# Fitting an antibody to a bacterial NlpC/P60 domain

A surface that mixes charged side chains, aromatic rings and exposed backbone poses a chemical problem: a binder must cover the greasy parts while compensating any polar group that it deprives of water. Here that surface belongs to a bacterial NlpC/P60 domain-containing protein, and the binder is an antibody Fv.

Target sequence: MKIKLDDLIGLPFIDGGRDPAVGFDCWGLSSEVFRRYGIELPDYKISCEDASRISNQIDAQKPYWQKCEGEIPVPALVVIRFAVYCDHTGVYIGQGRFIHTRKEVGVNIDRMDHPAWAKRIEGFYVPGVTRQ

Starting design: VH: QVQLVQSGAEVKKPGASVKVSCKASGYTFTRYLINWMRQAPGQGLEWMGWINPSTGMLKYADKFQGRVTFTLDTSISTAYMELSRLRSDDTAVYYCAREPKETLSLDYWGQGTLVTVSS VL: DVVMTQSPLSLPVTLGQPASISCRSSQSLEDPIFGTYLHWYLQKPGQSPQLLIYKVSNRFSGVPDRFSGSGSGTDFTLKISRVEAEDVGVYYCMQSYSTQDTFGQGTKLEIK

Predicted structure:
Amino acid sequence: MKIKLDDLIGLPFIDGGRDPAVGFDCWGLSSEVFRRYGIELPDYKISCEDASRISNQIDAQKPYWQKCEGEIPVPALVVIRFAVYCDHTGVYIGQGRFIHTRKEVGVNIDRMDHPAWAKRIEGFYVPGVTRQ
Amino acid sequence: QVQLVQSGAEVKKPGASVKVSCKASGYTFTRYLINWMRQAPGQGLEWMGWINPSTGMLKYADKFQGRVTFTLDTSISTAYMELSRLRSDDTAVYYCAREPKETLSLDYWGQGTLVTVSS
Amino acid sequence: DVVMTQSPLSLPVTLGQPASISCRSSQSLEDPIFGTYLHWYLQKPGQSPQLLIYKVSNRFSGVPDRFSGSGSGTDFTLKISRVEAEDVGVYYCMQSYSTQDTFGQGTKLEIK
Repeated sequence: MKIKLDDLIGLPFIDGGRDPAVGFDCWGLSSEVFRRYGIELPDYKISCEDASRISNQIDAQKPYWQKCEGEIPVPALVVIRFAVYCDHTGVYIGQGRFIHTRKEVGVNIDRMDHPAWAKRIEGFYVPGVTRQ
Repeated sequence: QVQLVQSGAEVKKPGASVKVSCKASGYTFTRYLINWMRQAPGQGLEWMGWINPSTGMLKYADKFQGRVTFTLDTSISTAYMELSRLRSDDTAVYYCAREPKETLSLDYWGQGTLVTVSS
Repeated sequence: DVVMTQSPLSLPVTLGQPASISCRSSQSLEDPIFGTYLHWYLQKPGQSPQLLIYKVSNRFSGVPDRFSGSGSGTDFTLKISRVEAEDVGVYYCMQSYSTQDTFGQGTKLEIK
């Protein structure tokens, strides 16, 4: 069964956005993509403009988030450093591609080997997931 | 207090390999890229590639693809560059430099390692 | 590859006078969100290169304010408002935007 993401492409960036009918911020989009793969992520309720908190939440949730070593599974959270204290998230969707959203750009797919992204990636993470 | 200390000068024969080390201190090694450059005597700077210590992702300059290998030992905050099948025109000073992900500039450089290739 | 072309390649300057170095790229170095990935380095005689200016106009820590950078798109300039003896060396522009990072040829600044 194919996971469909095409309807997300071109949706506008909306700070705090969580609605596929309207738009997303970076965490909202990541959560929606994971949900389409059958994985429910926590809503950390954080702004992309305060994206250092995303990294802090991943670190605080260590048993839940496992950093990938070697081959990257689908889906995986991509953590990207935009500024000195600002991390950004997207979702690895296979074949060297990740989906994400940025202010002024909206939802799009980029390649992880493009220098703007490859140099800025901090890591790839998967949920440890199953709780009782 | 950021410092990149490179291994000492080397003399090699054509056809050999050389491995230059770059030991980092004064910062979190995995949060910055390491770039490698070289400079032939009397010539300009030439970029050889970068490695991302947080992921192991790397890029080689096209000119060196197939002859250069970047590796890491994160436990001792050290990057390595190995150049194989050396030729006399590989004689140069080899530099490592740190690259912040935020600026993509080369903010701190090693002292350089002279590699001389002669028969 | 992005070609970086510096001019002049040799720059004799009288102490205390201004100096200007041009760098032209064969394609735009601007990311709409992250800014422009054009940097300047100085290699003093017998030394490793040192960062002067990053992302067109930002002085690196410890760089005197007589150094300034400007430009956009494909055309960039490094200026020294009053050249001092310690400014002697080779100046390189560098782009880190493309898949292949590239340096300009260098501009040798000398006191005449």

All structures and outcomes here come from computational prediction, with no assay behind them. Numbering is sequential along each chain. Binder residues are marked heavy or light, and all others belong to the target. Each mutant is made from the running best, initially the starting design.

## Mutant 1

Problem: Heavy Ser54 hydrogen-bonds with Lys67 and the backbone of Ile121 and Glu122, while light Asp31 has no stable contact. What happens to binding when the binder carries heavy S54H/light D31Y?

Solution: Predicted binding deteriorates, so the starting design stays. No reliable bound structure emerges. Histidine may be too bulky for the serine's place, but either mutation could be responsible.

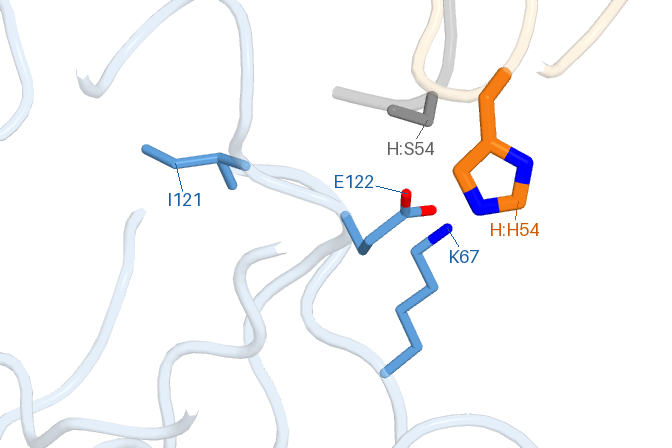
Heavy S54H with Lys67, Ile121 and Glu122, showing the old side chain in gray, the new in orange and target residues in blue. These views use one predicted model apiece and draw its polar contacts as dashes; the text follows the consensus of the predictions, so the two can differ.

## Mutant 2

Problem: Heavy Leu33 rests against Lys119, and light Phe34 against Phe82, Trp117 and Arg120. Is heavy L33D/light F34V a neutral change as far as binding goes?

Solution: No, it is predicted to be detrimental and is dropped. The binder's placement becomes uncertain. Both mutations remove nonpolar surface, and valine probably cannot span the patch that the ring covers.

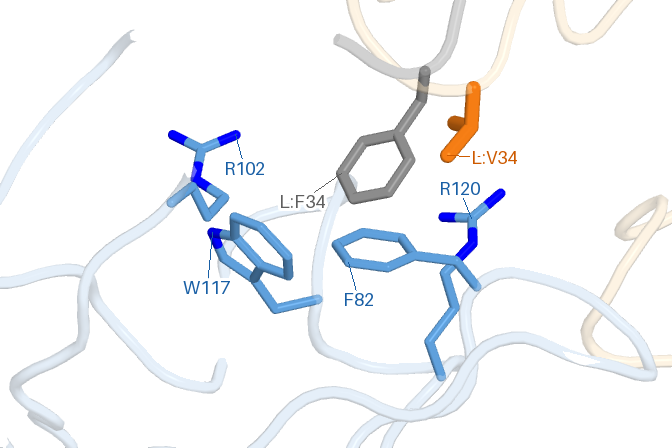
Light F34V with target Phe82, Arg102, Trp117 and Arg120.

## Mutant 3

Problem: Light Ser98 only grazes Pro115. Is the light S98I mutant a poorer binder than the running best?

Solution: No, it is modelled as equivalent, and the running best stays. The isoleucine finds no lasting contact, and light Thr99 loses its packing against Pro115. Added hydrophobic bulk presumably earns little without a surface to cover.

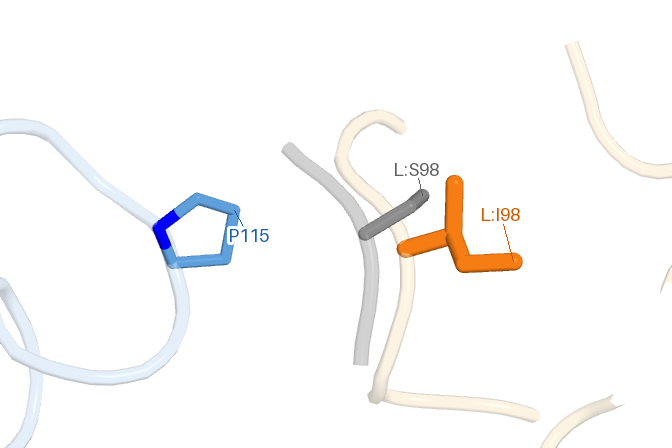
Light S98I with target Pro115.

## Mutant 4

Problem: Light Phe34 covers Phe82, Trp117 and Arg120, and light Tyr37 hydrogen-bonds to that arginine. How does light F34V/Y37W stack up against the running best?

Solution: It falls behind in the prediction and is set aside. The complex is too uncertain to read contacts from. F34V has now appeared in two losing mutants, which suggests that the ring matters, though neither isolates it.

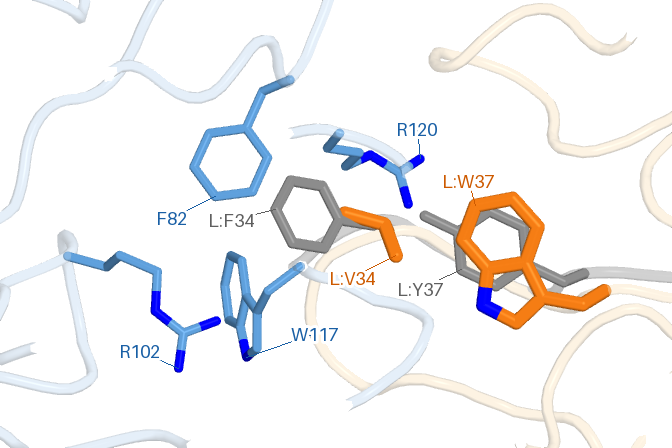
Light F34V/Y37W with target Phe82, Arg102, Trp117 and Arg120.

## Mutant 5

Problem: Heavy Arg31 sits near the similarly charged Arg81, heavy Ser54 bonds to Lys67, Ile121 and Glu122, and light Tyr97 and Ser98 brush Pro115. Rank heavy R31K/S54P with light Y97F/S98N against the running best: which binds more strongly?

Solution: Neither; they look equivalent in the model, and nothing is carried forward. The proline keeps packing against Glu122 but forfeits the serine's hydrogen bonds, and heavy Glu102 loses its salt bridge to Arg81. The lysine preserves the like-charge pairing, and both light positions remain peripheral. The serine's bonds appear dispensable in this combination.

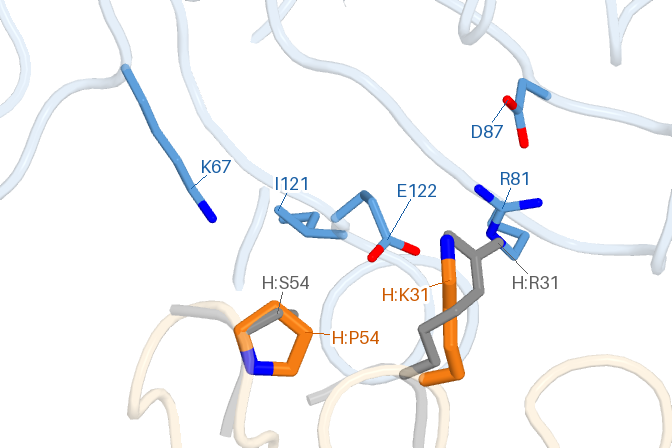
Heavy R31K/S54P with target Lys67, Arg81, Ile121 and Glu122.

## Mutant 6

Problem: Light Ile33, in CDR-L1, lies at the fringe of Arg102, Lys103 and Glu104. If you can, please tell me: with light I33T, does the binder become less sticky toward the target?

Solution: No, it is predicted to become stickier, and this is the new running best. Threonine hydrogen-bonds to Arg102. It keeps isoleucine's branched shape while offering a hydroxyl, which probably suits this charged stretch better than pure hydrocarbon.

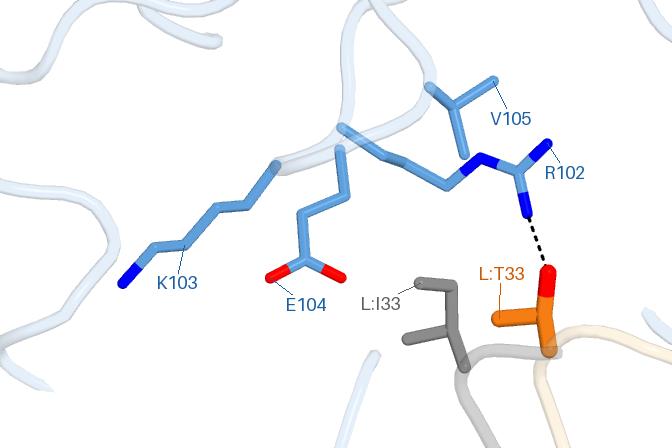
Light I33T with target Arg102, Lys103, Glu104 and Val105.

## Mutant 7

Problem: Heavy Glu99 forms a salt bridge with Lys119, and light Tyr37 hydrogen-bonds to Arg120. What happens to binding with heavy E99Q/light Y37L?

Solution: Predicted binding improves, and both mutations are kept. Each new side chain only skims the former partner, while heavy Met57 gains packing against Phe124 and heavy Lys101 loses it against Lys119. These contacts do not readily explain the gain. Perhaps burying the original polar groups costs more than their bonds repay.

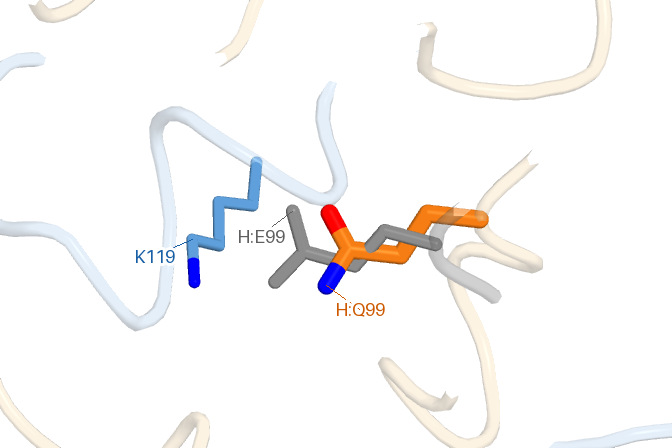
Heavy E99Q with target Lys119.

## Mutant 8

Problem: Heavy Leu33 and Trp50 press against Lys119, the latter also against Ala118. Heavy Asn52 bonds to the backbone of Ala118 and Ile121, and heavy Ser54 to that of Ile121 and Glu122. Is heavy L33Q/W50Y/N52Y/S54N neutral for binding?

Solution: No, it is computed to be strongly detrimental and is discarded. No trustworthy binding arrangement remains. Changing the packing and backbone recognition together probably disrupts a closely fitted region, though no single mutation can be blamed.

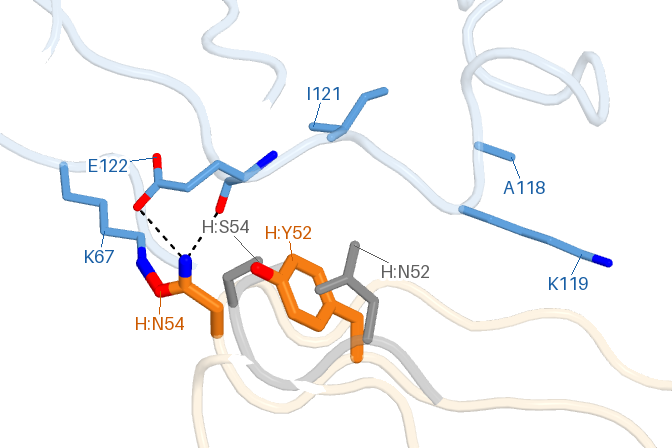
Heavy N52Y/S54N with target Lys67, Ala118, Lys119, Ile121 and Glu122.

## Mutant 9

Problem: Heavy Met57 lies against Met112, Ala118, Ile121 and Phe124, and light Phe34 against Phe82, Trp117 and Arg120. Is heavy M57W/light F34M a poorer binder than the running best?

Solution: Yes, it is predicted to be poorer and is not kept. The tryptophan retains the same partners, but light Met34 holds only Arg120. Losing contact with the target's aromatic rings is the likelier cause.

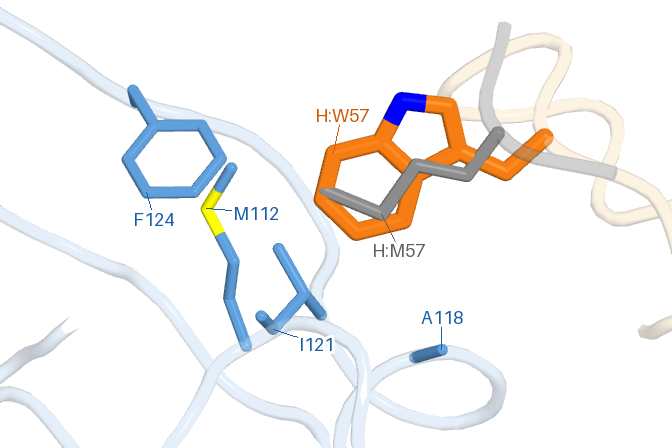
Heavy M57W with target Met112, Ala118, Ile121 and Phe124.

## Mutant 10

Problem: Heavy Leu33 leans on Lys119, light Leu37 grazes Arg120, and heavy Gly56 and light Asp31 have no consistent partners. How does heavy L33N/G56R with light D31F/L37I compare with the running best?

Solution: It comes out ahead on predicted binding, and all four mutations carry forward. Heavy Asn33 hydrogen-bonds to the Lys119 backbone, and light Phe31 settles against Ala116 and Trp117. Heavy Arg56 finds no partner, and light Ile37 stays marginal. The new bond and aromatic cover plausibly outweigh packing lost at Glu122 and Phe124, but their shares cannot be separated.

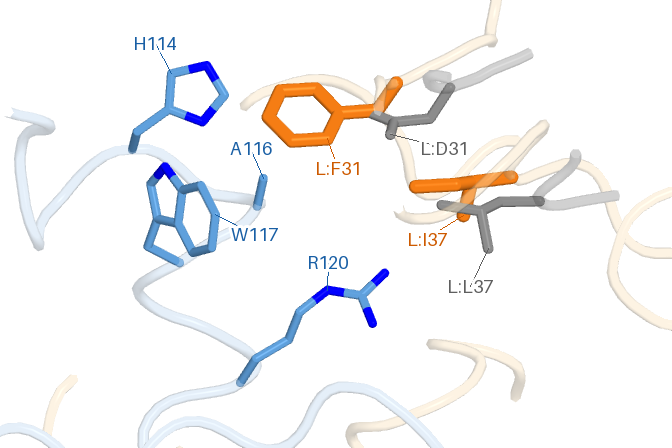
Light D31F/L37I with target His114, Ala116, Trp117 and Arg120.

## Mutant 11

Problem: Heavy Thr30 brushes Glu122, and heavy Arg31 neighbours Arg81. Heavy Asn52 bonds to the Ala118 and Ile121 backbone, and heavy Ser54 to Lys67 and Glu122. Which binds more strongly, heavy T30A/R31K/N52Y/S54G or the running best?

Solution: The running best is predicted to be stronger and stays. Heavy Tyr52 bonds to the Glu122 backbone instead, heavy Gly54 scarcely reaches Lys67, and heavy Ala30 and Lys31 have no stable contacts. Heavy Lys101 loses its salt bridge to Glu122. Heavy Thr55 and Met57 also lose packing, suggesting that CDR-H2 is displaced.

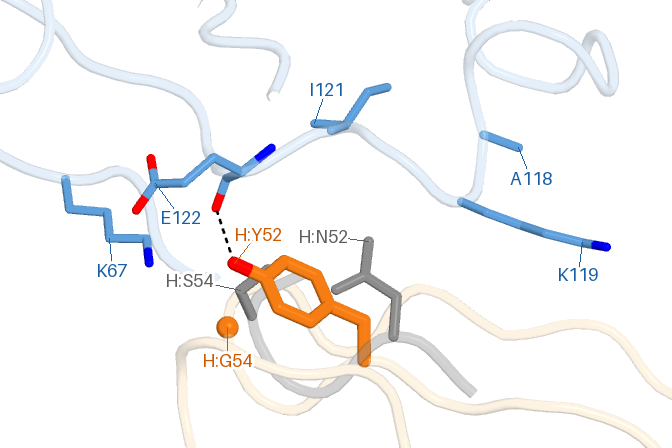
Heavy N52Y/S54G with target Lys67, Ala118, Lys119, Ile121 and Glu122.

## Mutant 12

Problem: Heavy Lys101 lies along Arg81 and Arg120, bonds to the Ile121 backbone and pairs with Glu122. Light Phe34 meets Phe82, Trp117 and Arg120. With heavy K101N/light F34Y, does the binder become less sticky?

Solution: Yes, far less sticky in the model, so both are dropped. The asparagine engages both arginines but loses Ile121 and Glu122. The tyrosine packs against Ala116 and Trp117, leaving Phe82 and Arg120, and heavy Glu102 loses its salt bridge to Arg81. Lost charge pairing and a shifted ring may both contribute.

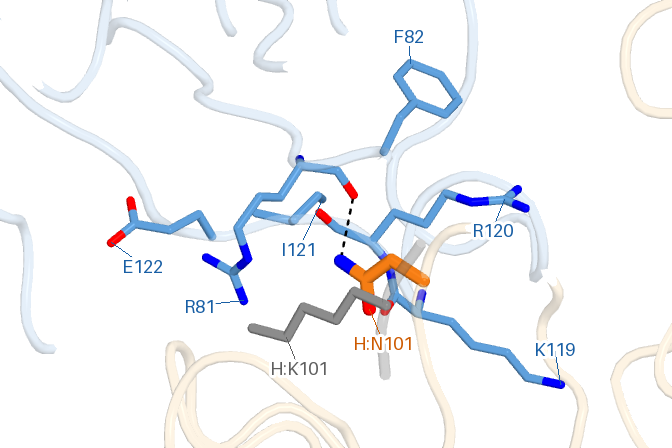
Heavy K101N with target Arg81, Arg120, Ile121 and Glu122.

## Mutant 13

Problem: Heavy Trp50 contacts Ala118 and Lys119, heavy Thr55 contacts Ile121, and light Phe31 and Phe34 share Trp117. What happens to binding with heavy W50P/T55I and light F31L/F34Y?

Solution: Predicted binding deteriorates sharply, and the running best stays. The binder cannot be placed with confidence. Proline removes a broad ring and may distort its strand, while the light mutations probably disturb the aromatic cover of Trp117.

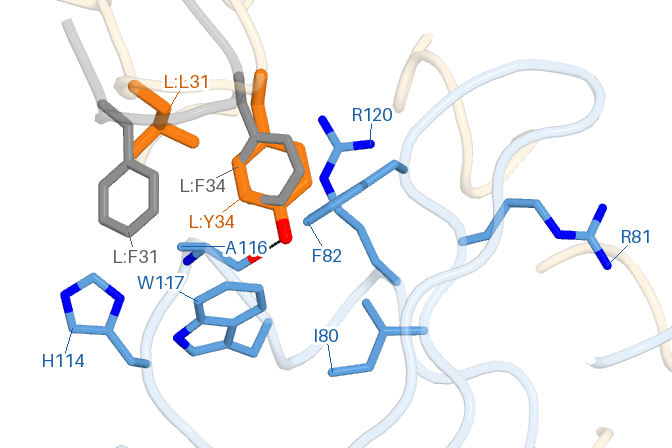
Light F31L/F34Y with target Phe82, His114, Ala116, Trp117 and Arg120.

## Mutant 14

Problem: Heavy Leu104, in CDR-H3, nestles against Lys119 and Arg120. Is heavy L104W a neutral change for binding?

Solution: No, it is predicted to be highly detrimental, and leucine stays. Tryptophan keeps both partners and adds Ala116, but heavy Asn52 loses its bond to the Ala118 backbone. The larger ring probably overfills the space and shifts the interface, so touching more need not mean fitting better.

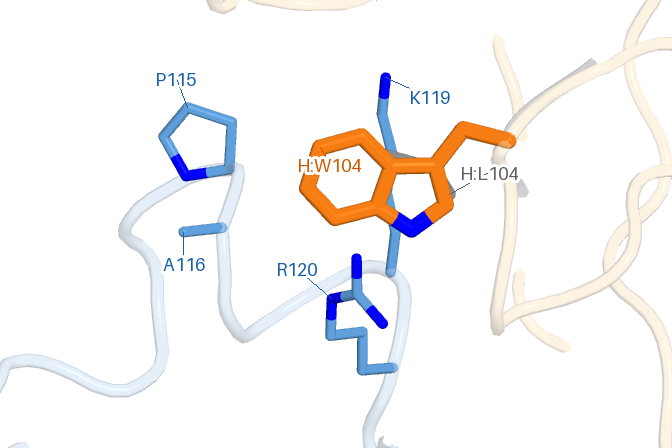
Heavy L104W with target Pro115, Ala116, Lys119 and Arg120.

## Mutant 15

Problem: Neither heavy Pro53 nor light Glu30 touches the target consistently. Is heavy P53V/light E30F a poorer binder than the running best?

Solution: No, it is modelled as a better binder and becomes the running best. Neither replacement makes a stable contact, so direct interactions do not explain the gain. Both adjoin contacting residues and might influence loop shape.

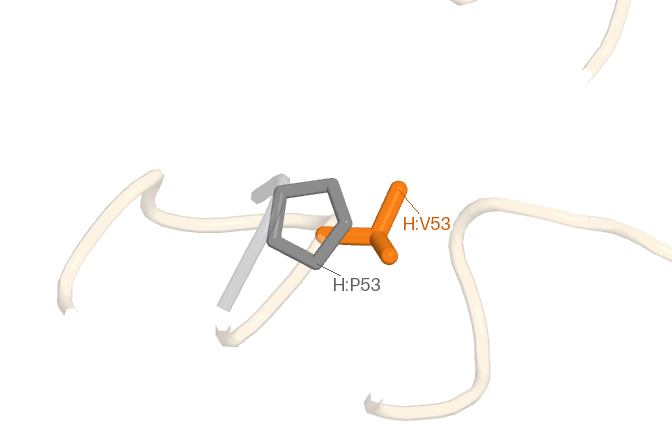
Heavy P53V, with no target residue near enough to be drawn.

## Mutant 16

Problem: Light Ile37 just reaches Arg120, and light Thr99 rests on Pro115. How does light I37V/T99Y stack up against the running best?

Solution: It is roughly level in predicted binding and is not adopted. The valine still only grazes Arg120, while the tyrosine covers His114 as well as Pro115. That extra contact may be worth little, or be offset by the other mutation.

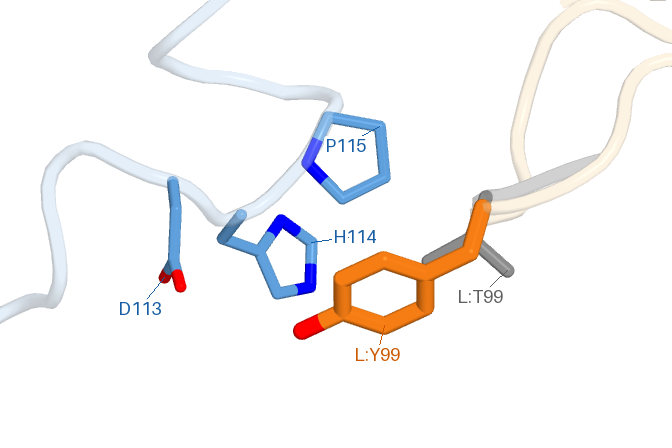
Light T99Y with target Asp113, His114 and Pro115.

## What this target wants

The overall best is mutant 15, carrying heavy L33N/P53V/G56R/E99Q and light E30F/D31F/I33T/Y37I. Its predicted binding is far better than the start's, and its interface is modelled with confidence.

Final design: VH: QVQLVQSGAEVKKPGASVKVSCKASGYTFTRYNINWMRQAPGQGLEWMGWINVSTRMLKYADKFQGRVTFTLDTSISTAYMELSRLRSDDTAVYYCARQPKETLSLDYWGQGTLVTVSS VL: DVVMTQSPLSLPVTLGQPASISCRSSQSLFFPTFGTILHWYLQKPGQSPQLLIYKVSNRFSGVPDRFSGSGSGTDFTLKISRVEAEDVGVYYCMQSYSTQDTFGQGTKLEIK

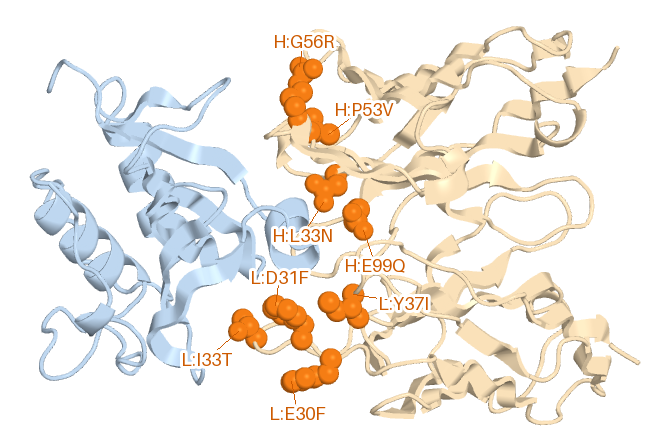
The final complex, with the target pale blue, the binder pale orange and side chains that differ from the start as orange spheres.

The predictions favor a close fit around the target's helix from Pro115 to Arg120. Heavy Trp50 and Leu104 supply nonpolar packing against Lys119, light Asp101 pairs with its charge, and the small polar heavy Asn33 bonds to its backbone. Heavy Asn52 does likewise at Ala118 and Ile121, with heavy Met57 covering Met112 and Ala118. CDR-H3 offers long charged side chains: heavy Lys101 reaches the Ile121 backbone, and heavy Glu102 pairs with Arg81.

In CDR-L1, the favored designs place phenylalanines at light 31 and 34 around Trp117 and a hydroxyl at light 33 beside Arg102. Only that last gain is isolated by a single mutation. Neither a salt bridge from heavy 99 nor a hydrogen bond from light 37 appears necessary, and extra bulk near Pro115 brings no evident benefit.

The predictions argue most directly against tryptophan at heavy 104. They also discourage replacing light Phe34 or heavy Trp50, Asn52 or Lys101, although that evidence comes entirely from mutants with several changes.